Redesigning a nanobody against a DUF2786 protein

The target is a DUF2786 domain-containing protein from Acetobacteraceae, possibly just one domain of it.

Target sequence: MRANDAAKLARVLALLGSDQDGERAAAALAAHRLMHRLGLTWDDVLMAKPEAEPARPVPPPPDLLGAVESRLRQAQRENEDLRRSIAQLRRRLEATIQRPPRRDEDD

Starting nanobody, numbered sequentially along the chain: EVQLVESGGGQVETGGSLRLSCQASGSTSSIILTAWFRQRPGKEREFVATILHDDDYTTYGSSVKGRFTISRDNAKSTVYLQMNSLKPEDTAVYYCYALTDDDRSWGQGTQVTVSS

Modelled complex:
């Protein structure tokens, strides 16, 4: 369903909240006609069916794929560097724990 | 914002005909539908007819179907209600109504009286 058509349908359906029977009747008739034009049923709109969106991937252009691959490689290198930094910090922390702490004996 | 002005009301004998006009002004391109309602003495407003502006599709209340015709002249921003074979029970104040993208508007009403 196109966004413009959905907005128009929503505007019409909002009249179903009217206190006037006539406005609700007009809304129902307009919605019926709009659904007919769109080729939809109320089940299509209101019933949440588990629709598998068939993914027919159109492969991205080669330039776009290359850019994504380059970003992936960059992110992997940054991850590796961060892991190396974490290992280094752990080693420094472990060395600190191995030293007896110089405690606040005076005081 | 849309303003609506009705005209064409009056007194007519049973079996007669009358044509109401509703002229719209303002943001008329935003109108999704135009409708006629009526309020009979002692009753609430009731739906009479509607016309969709996208495709001029028309729909009528059961009590007027076959006797009343709604139509639209886009160049004049005017919607008409042709009322034929009028009956005393058609006596009412007839209101023009417009639903727009953002708002809804009512006209001031025009009196139709069908005498026996």
């Amino acid at each position: 369903m196109r966004a413009n058509d959905a907005a128009k349908l929503a505007r019409v359906l909002a009249l179903l909240g009217s206190d006037q029977d006539g406005e609700r009747a007009a809304a129902a008739l307009a919605a019926h006609r709009l659904m007919h034009r769109l080729g939809l049923t109320w089940d299509d709109v209101l019933m949440a069916k588990p629709e598998a969106e068939p993914a027919r991937p159109v492969p991205p252009p080669p330039d776009l794929l290359g850019a994504v691959e380059s970003r992936l490689r960059q992110a992997q290198r940054e991850n590796e560097d961060l892991r190396r930094s974490i290992a280094q910090l752990r080693r420094r922390l472990e060395a600190t724990i191995q030293r007896p702490p110089r405690r606040d004996e005076d005081d | 914002e849309v303003q609506l002005v009705e005209s064409g009301g009056g007194q007519v004998e049973t079996g007669g005909s009358l044509r109401l006009s509703c002229q719209a002004s303002g943001s008329t391109s935003s109108i999704i539908l135009t409708a006629w309602f009526r309020q009979r003495p002692g009753k609430e407003r009731e739906f009479v007819a509607t016309i969709l502006h996208d495709d001029d599709y028309t729909t009528y209340g059961s009590s007027v179907k076959g006797r009343f015709t709604i139509s639209r002249d886009n160049a004049k921003s005017t919607v008409y209600l042709q009322m034929n074979s009028l009956k005393p029970e058609d006596t009412a104040v007839y209101y023009c109504y417009a639903l727009t993208d953002d708002d809804r508007s009512w006209g001031q009403g025009t009196q139709v009286t069908v005498s026996s």

Every structure and outcome here is a computed prediction, untested by experiment.

Q: The starting nanobody is our template, and it has no reliable placement on the target, so its residues have no known partners. True or false: D54E, in the binder's CDR2, would boost predicted affinity.

A: False; predicted affinity goes down. The change keeps the negative charge and adds one carbon of reach, but the placement stays uncertain.

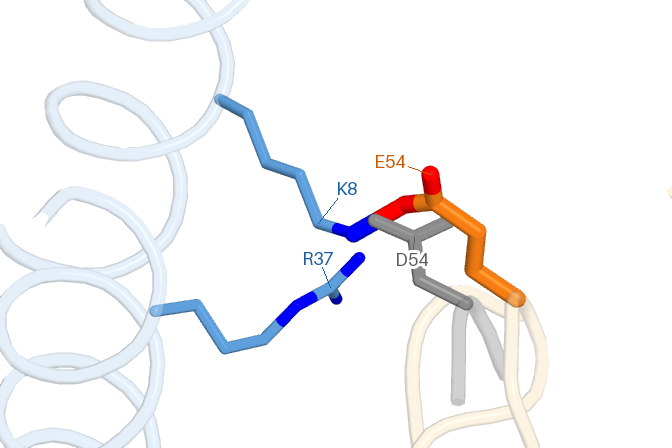
D54E with target K8 and R37, showing the old side chain in gray, the new one in orange and target residues in blue. The close-ups each come from a single predicted structure, whose polar contacts are dashed; some don't hold up in repeat predictions, and the text doesn't count them.

Q: Should D103Y, in CDR3, be considered a predicted downgrade from the template?

A: Yes, a downgrade. Trading an acid for an aromatic ring yields no dependable complex, so contacts cannot tell us why.

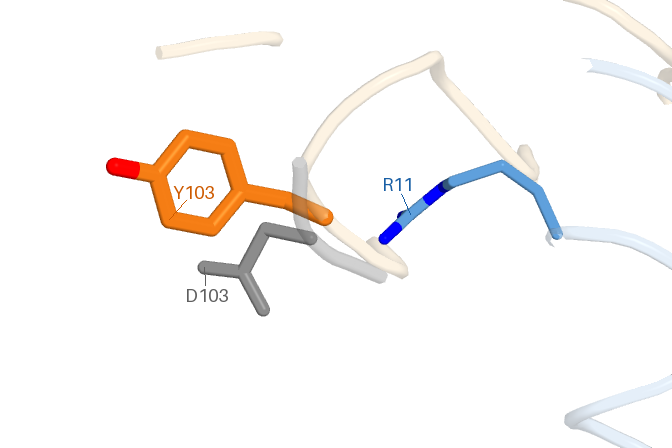
D103Y with target R11.

Q: How would you characterise the impact of R104N, also in CDR3, on the modelled bound state?

A: It is destabilised. A long, positive side chain becomes short and neutral, and the binder still has no definite site.

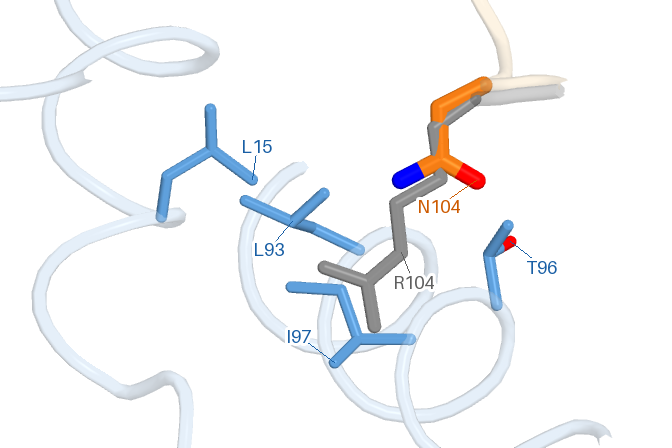
R104N with target L15, L93, T96 and I97, the old binder overlaid on the new pose.

Q: True or false: putting a large ring into CDR3 with T100Y would raise predicted affinity.

A: False; it falls. The added bulk brings no contact we can trust.

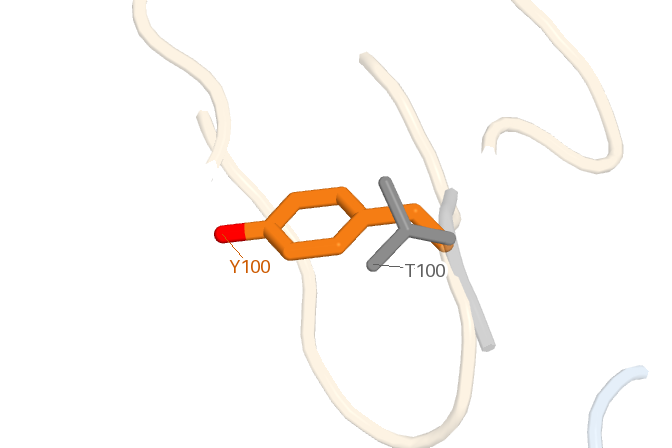
T100Y, with no target residue near enough to draw.

Q: Is D101E, which lengthens a CDR3 acid, a predicted downgrade?

A: No, essentially a lateral move. The charge is conserved, the placement remains unresolved, and the template stays as it is.

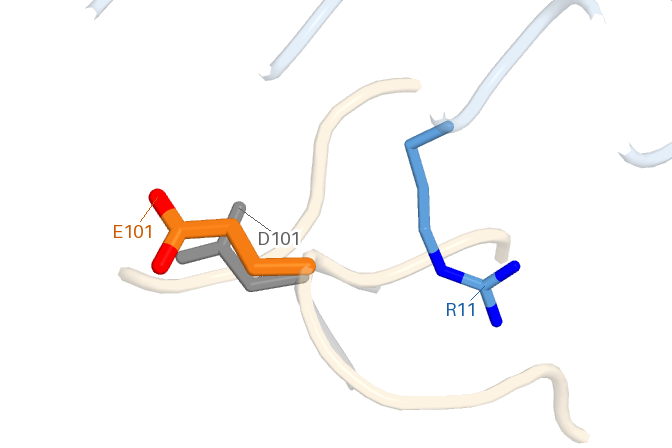
D101E with target R11.

Q: What does L52D, in CDR2, do to the modelled bound state?

A: It destabilises it. Losing a hydrophobic side chain for a charge that is costly to bury may be responsible, though no reliable structure confirms this.

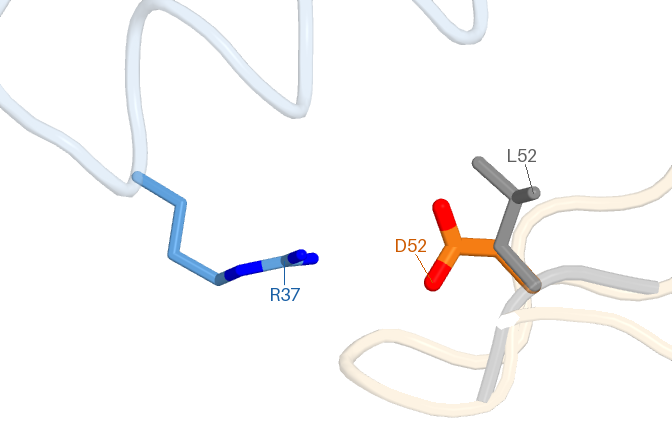
L52D with target R37, the old binder overlaid on the new pose.

Q: True or false: T59Y, further along CDR2, would boost predicted affinity.

A: False; predicted affinity drops. Tyrosine offers more surface than threonine, but the binder remains unanchored.

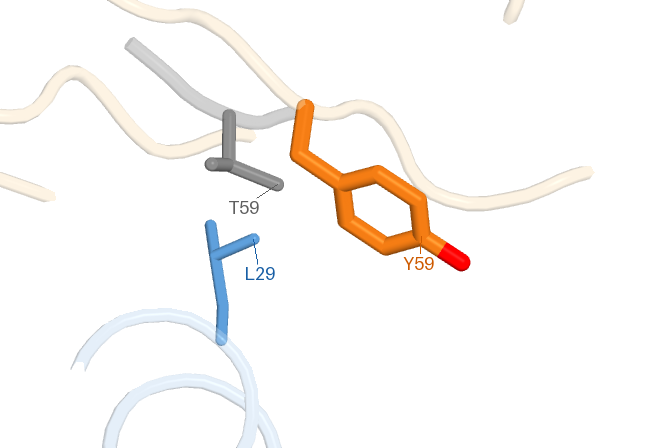
T59Y with target L29.

Q: Should we count Y57D, which swaps a CDR2 ring for a small acid, as a predicted downgrade?

A: Yes. Neither version docks convincingly, so we cannot separate the loss of the ring from the gain of a charge.

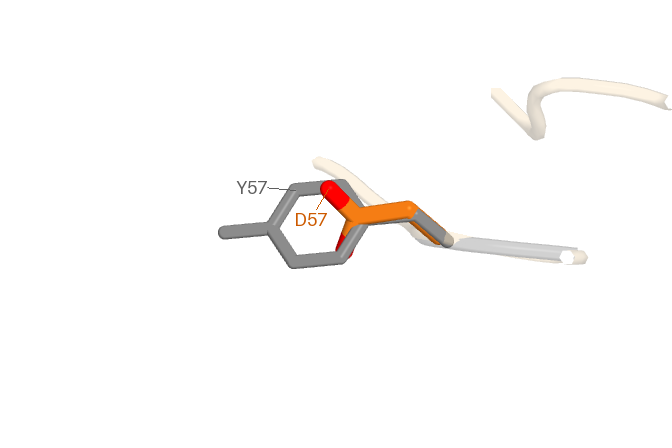
Y57D, the old binder overlaid on the new pose, with no target residue near enough to draw.

Q: How does the modelled bound state respond to Y57L at the same position?

A: It is destabilised, and the placement is again uncertain. Hydrophobicity alone does not appear to stand in for tyrosine.

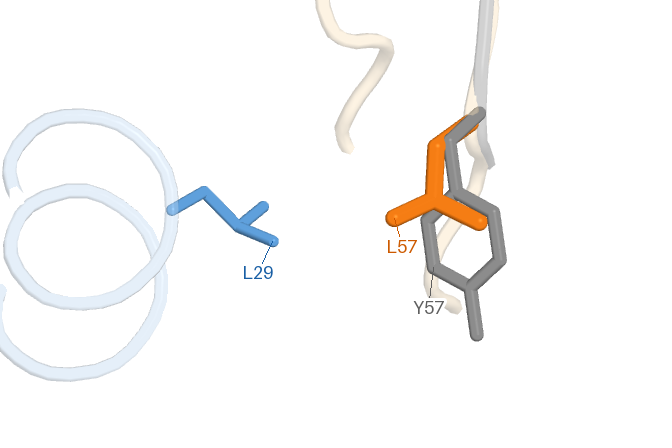
Y57L with target L29, the old binder overlaid on the new pose.

Q: True or false: Y57P, which constrains the backbone there, would boost predicted affinity.

A: False; it goes down, with docking still unresolved. Aspartate, leucine and proline all fare worse, which suggests that the aromatic side chain itself is useful.

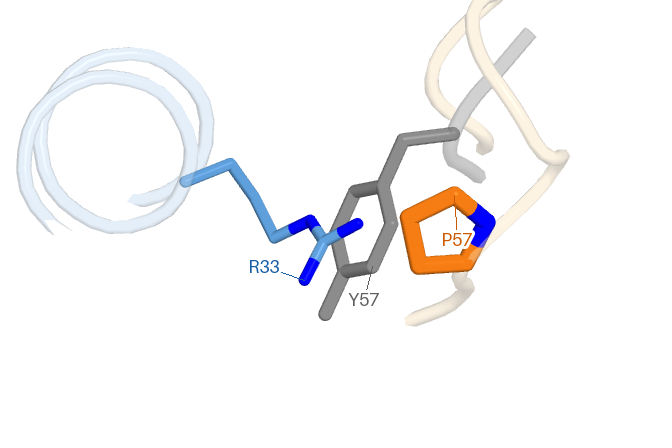
Y57P with target R33.

Q: T50, at the start of CDR2, likewise has no established partner. Is T50L a predicted downgrade?

A: No, a large upgrade. The binder now takes a definite position, with L50 resting against target A26. Alanine's tiny side chain leaves room on a helix surface, and leucine, longer and less polar than threonine, probably fills it. The T50L variant becomes the template.

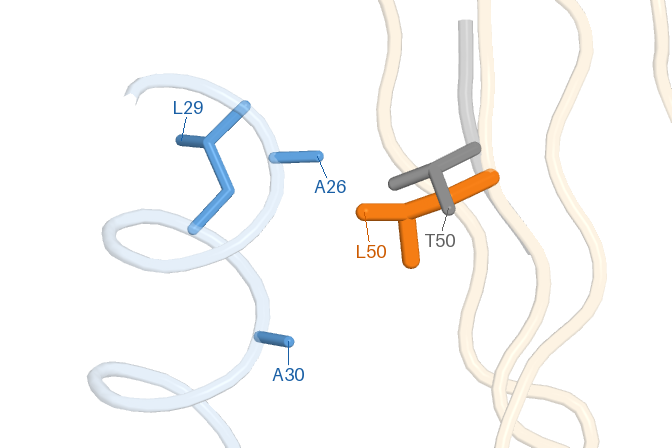
T50L with target A26, L29 and A30.

Q: In this template, binder L33 in CDR1 only grazes target V12 and A30. How would you characterise the impact of L33F on the modelled bound state?

A: It is stabilised. F33 lies against target L15, A26 and A30. The broader ring likely spans a nonpolar patch that leucine hardly reaches, sharing A26 with binder L50. The template now carries L33F/T50L.

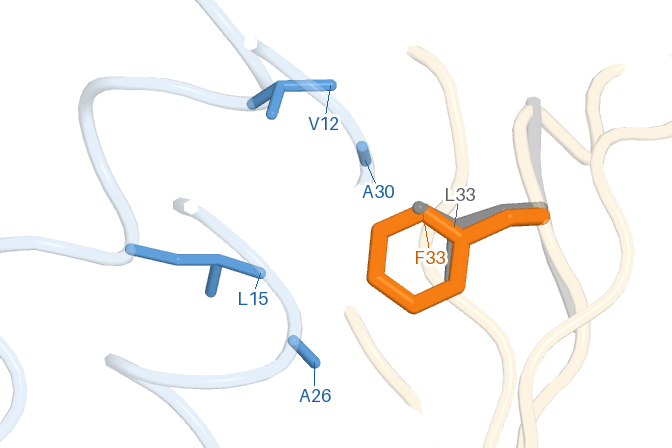
L33F with target V12, L15, A26 and A30.

Q: Binder H53, in CDR2, makes no lasting contact with the target. True or false: H53S would boost predicted affinity.

A: False; predicted affinity stays level. S53 has no lasting partner either, so this side chain probably contributes little. Elsewhere, binder R104 gains packing against target E23, without a net benefit. We keep H53.

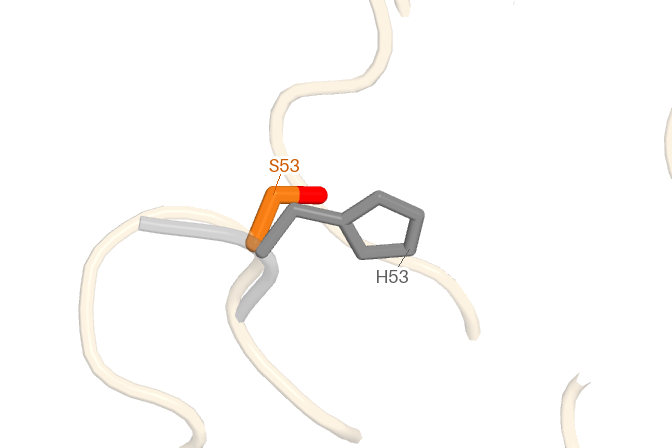
H53S, with no target residue near enough to draw.

Q: Binder L50 sits against target A26. Should L50V be considered a predicted downgrade?

A: Yes, a downgrade. V50 loses steady contact with the target, and new packing of binder L52 on target A30 and binder R104 on target L15 does not compensate. Valine is nonpolar but shaped like the original threonine, so this position seems to need leucine's reach. We keep L50.

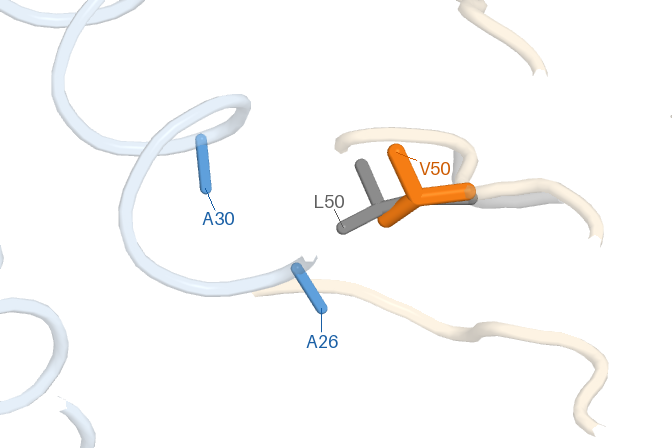
L50V with target A26 and A30.

Q: Binder T58, in CDR2, has no consistent target partner. What is the impact of T58P on the modelled bound state?

A: It is essentially unaltered. P58 also stays out of contact. Binder F33 picks up target V12, and binder L50 picks up target L29 and A30, yet these additions bring no clear gain, for reasons the contacts do not reveal. The template is unchanged.

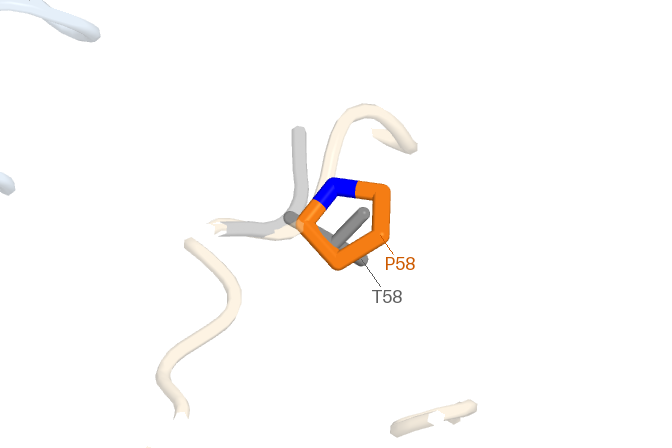
T58P, the old binder overlaid on the new pose, with no target residue near enough to draw.

Q: Binder D101, in CDR3, makes a backbone hydrogen bond to target R11. True or false: D101N would boost predicted affinity.

A: False; it stays level. N101 keeps that bond, while binder D54 gains packing against target R37. A bond made through the backbone need not depend on the side chain's charge, which may explain the tolerance. We keep D101.

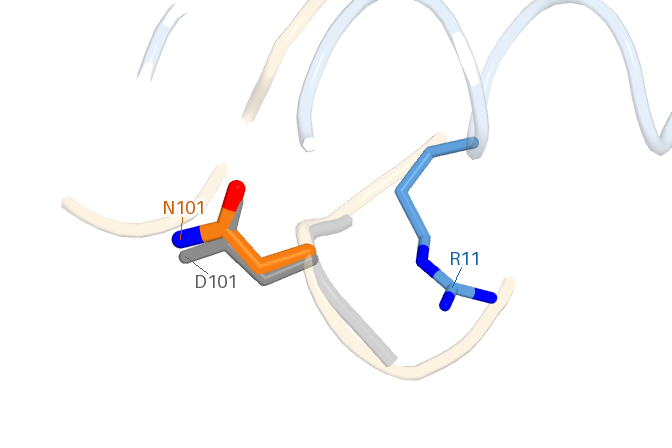
D101N with target R11.

Q: Its neighbour D102 only brushes target R11. Is D102Y a predicted downgrade?

A: No, essentially a lateral move. Y102 touches R11 just as lightly, suggesting a peripheral position where neither charge nor ring does much. The template stands.

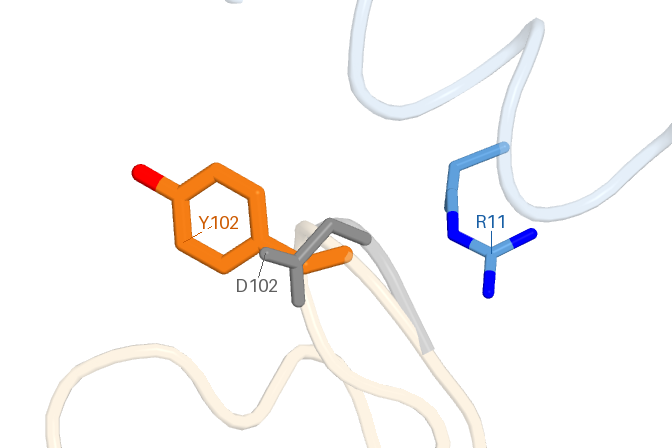
D102Y with target R11.

The best design is therefore L33F/T50L. It is predicted to bind far better than the starting nanobody, although confidence in its interface is only moderate.

Final sequence: EVQLVESGGGQVETGGSLRLSCQASGSTSSIIFTAWFRQRPGKEREFVALILHDDDYTTYGSSVKGRFTISRDNAKSTVYLQMNSLKPEDTAVYYCYALTDDDRSWGQGTQVTVSS

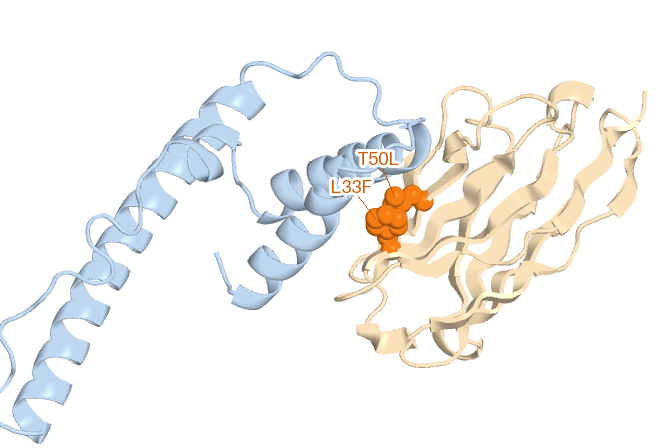
The final complex, with the target in pale blue, the binder in pale orange and the side chains changed from the start as orange spheres.

What does this target want from a binder? Above all, the predictions favor hydrophobic side chains large enough to cover its helical patch around L15, A26 and A30: leucine at binder position 50 and phenylalanine at 33. Around them, binder L99 meets target R11, V12 and L15, while framework F37 and F47 together cover target G22, E23, A26 and L29. Binder L52 and Y57 lie against target R33, and binder T59 against target L29.

At the charged rim, the model favors complementary partners. Binder D54 forms salt bridges with target K8 and R37, and binder D55 with target R33 and R37. Target E23 takes a salt bridge from binder R104 and a hydrogen bond from binder Y97. Target R11 is held by backbone hydrogen bonds from binder positions 100, 101 and 103. Binder E44 lies close to the like-charged target D21, a possible liability that no variant tests.

The predictions favor avoiding short, branched side chains at binder position 50 and keeping the original residues at 52, 54, 57, 59, 100, 103 and 104, though those seven were varied only before the binder had a settled placement. The changes tried at 53, 58, 101 and 102 are tolerated but offer no clear predicted gain.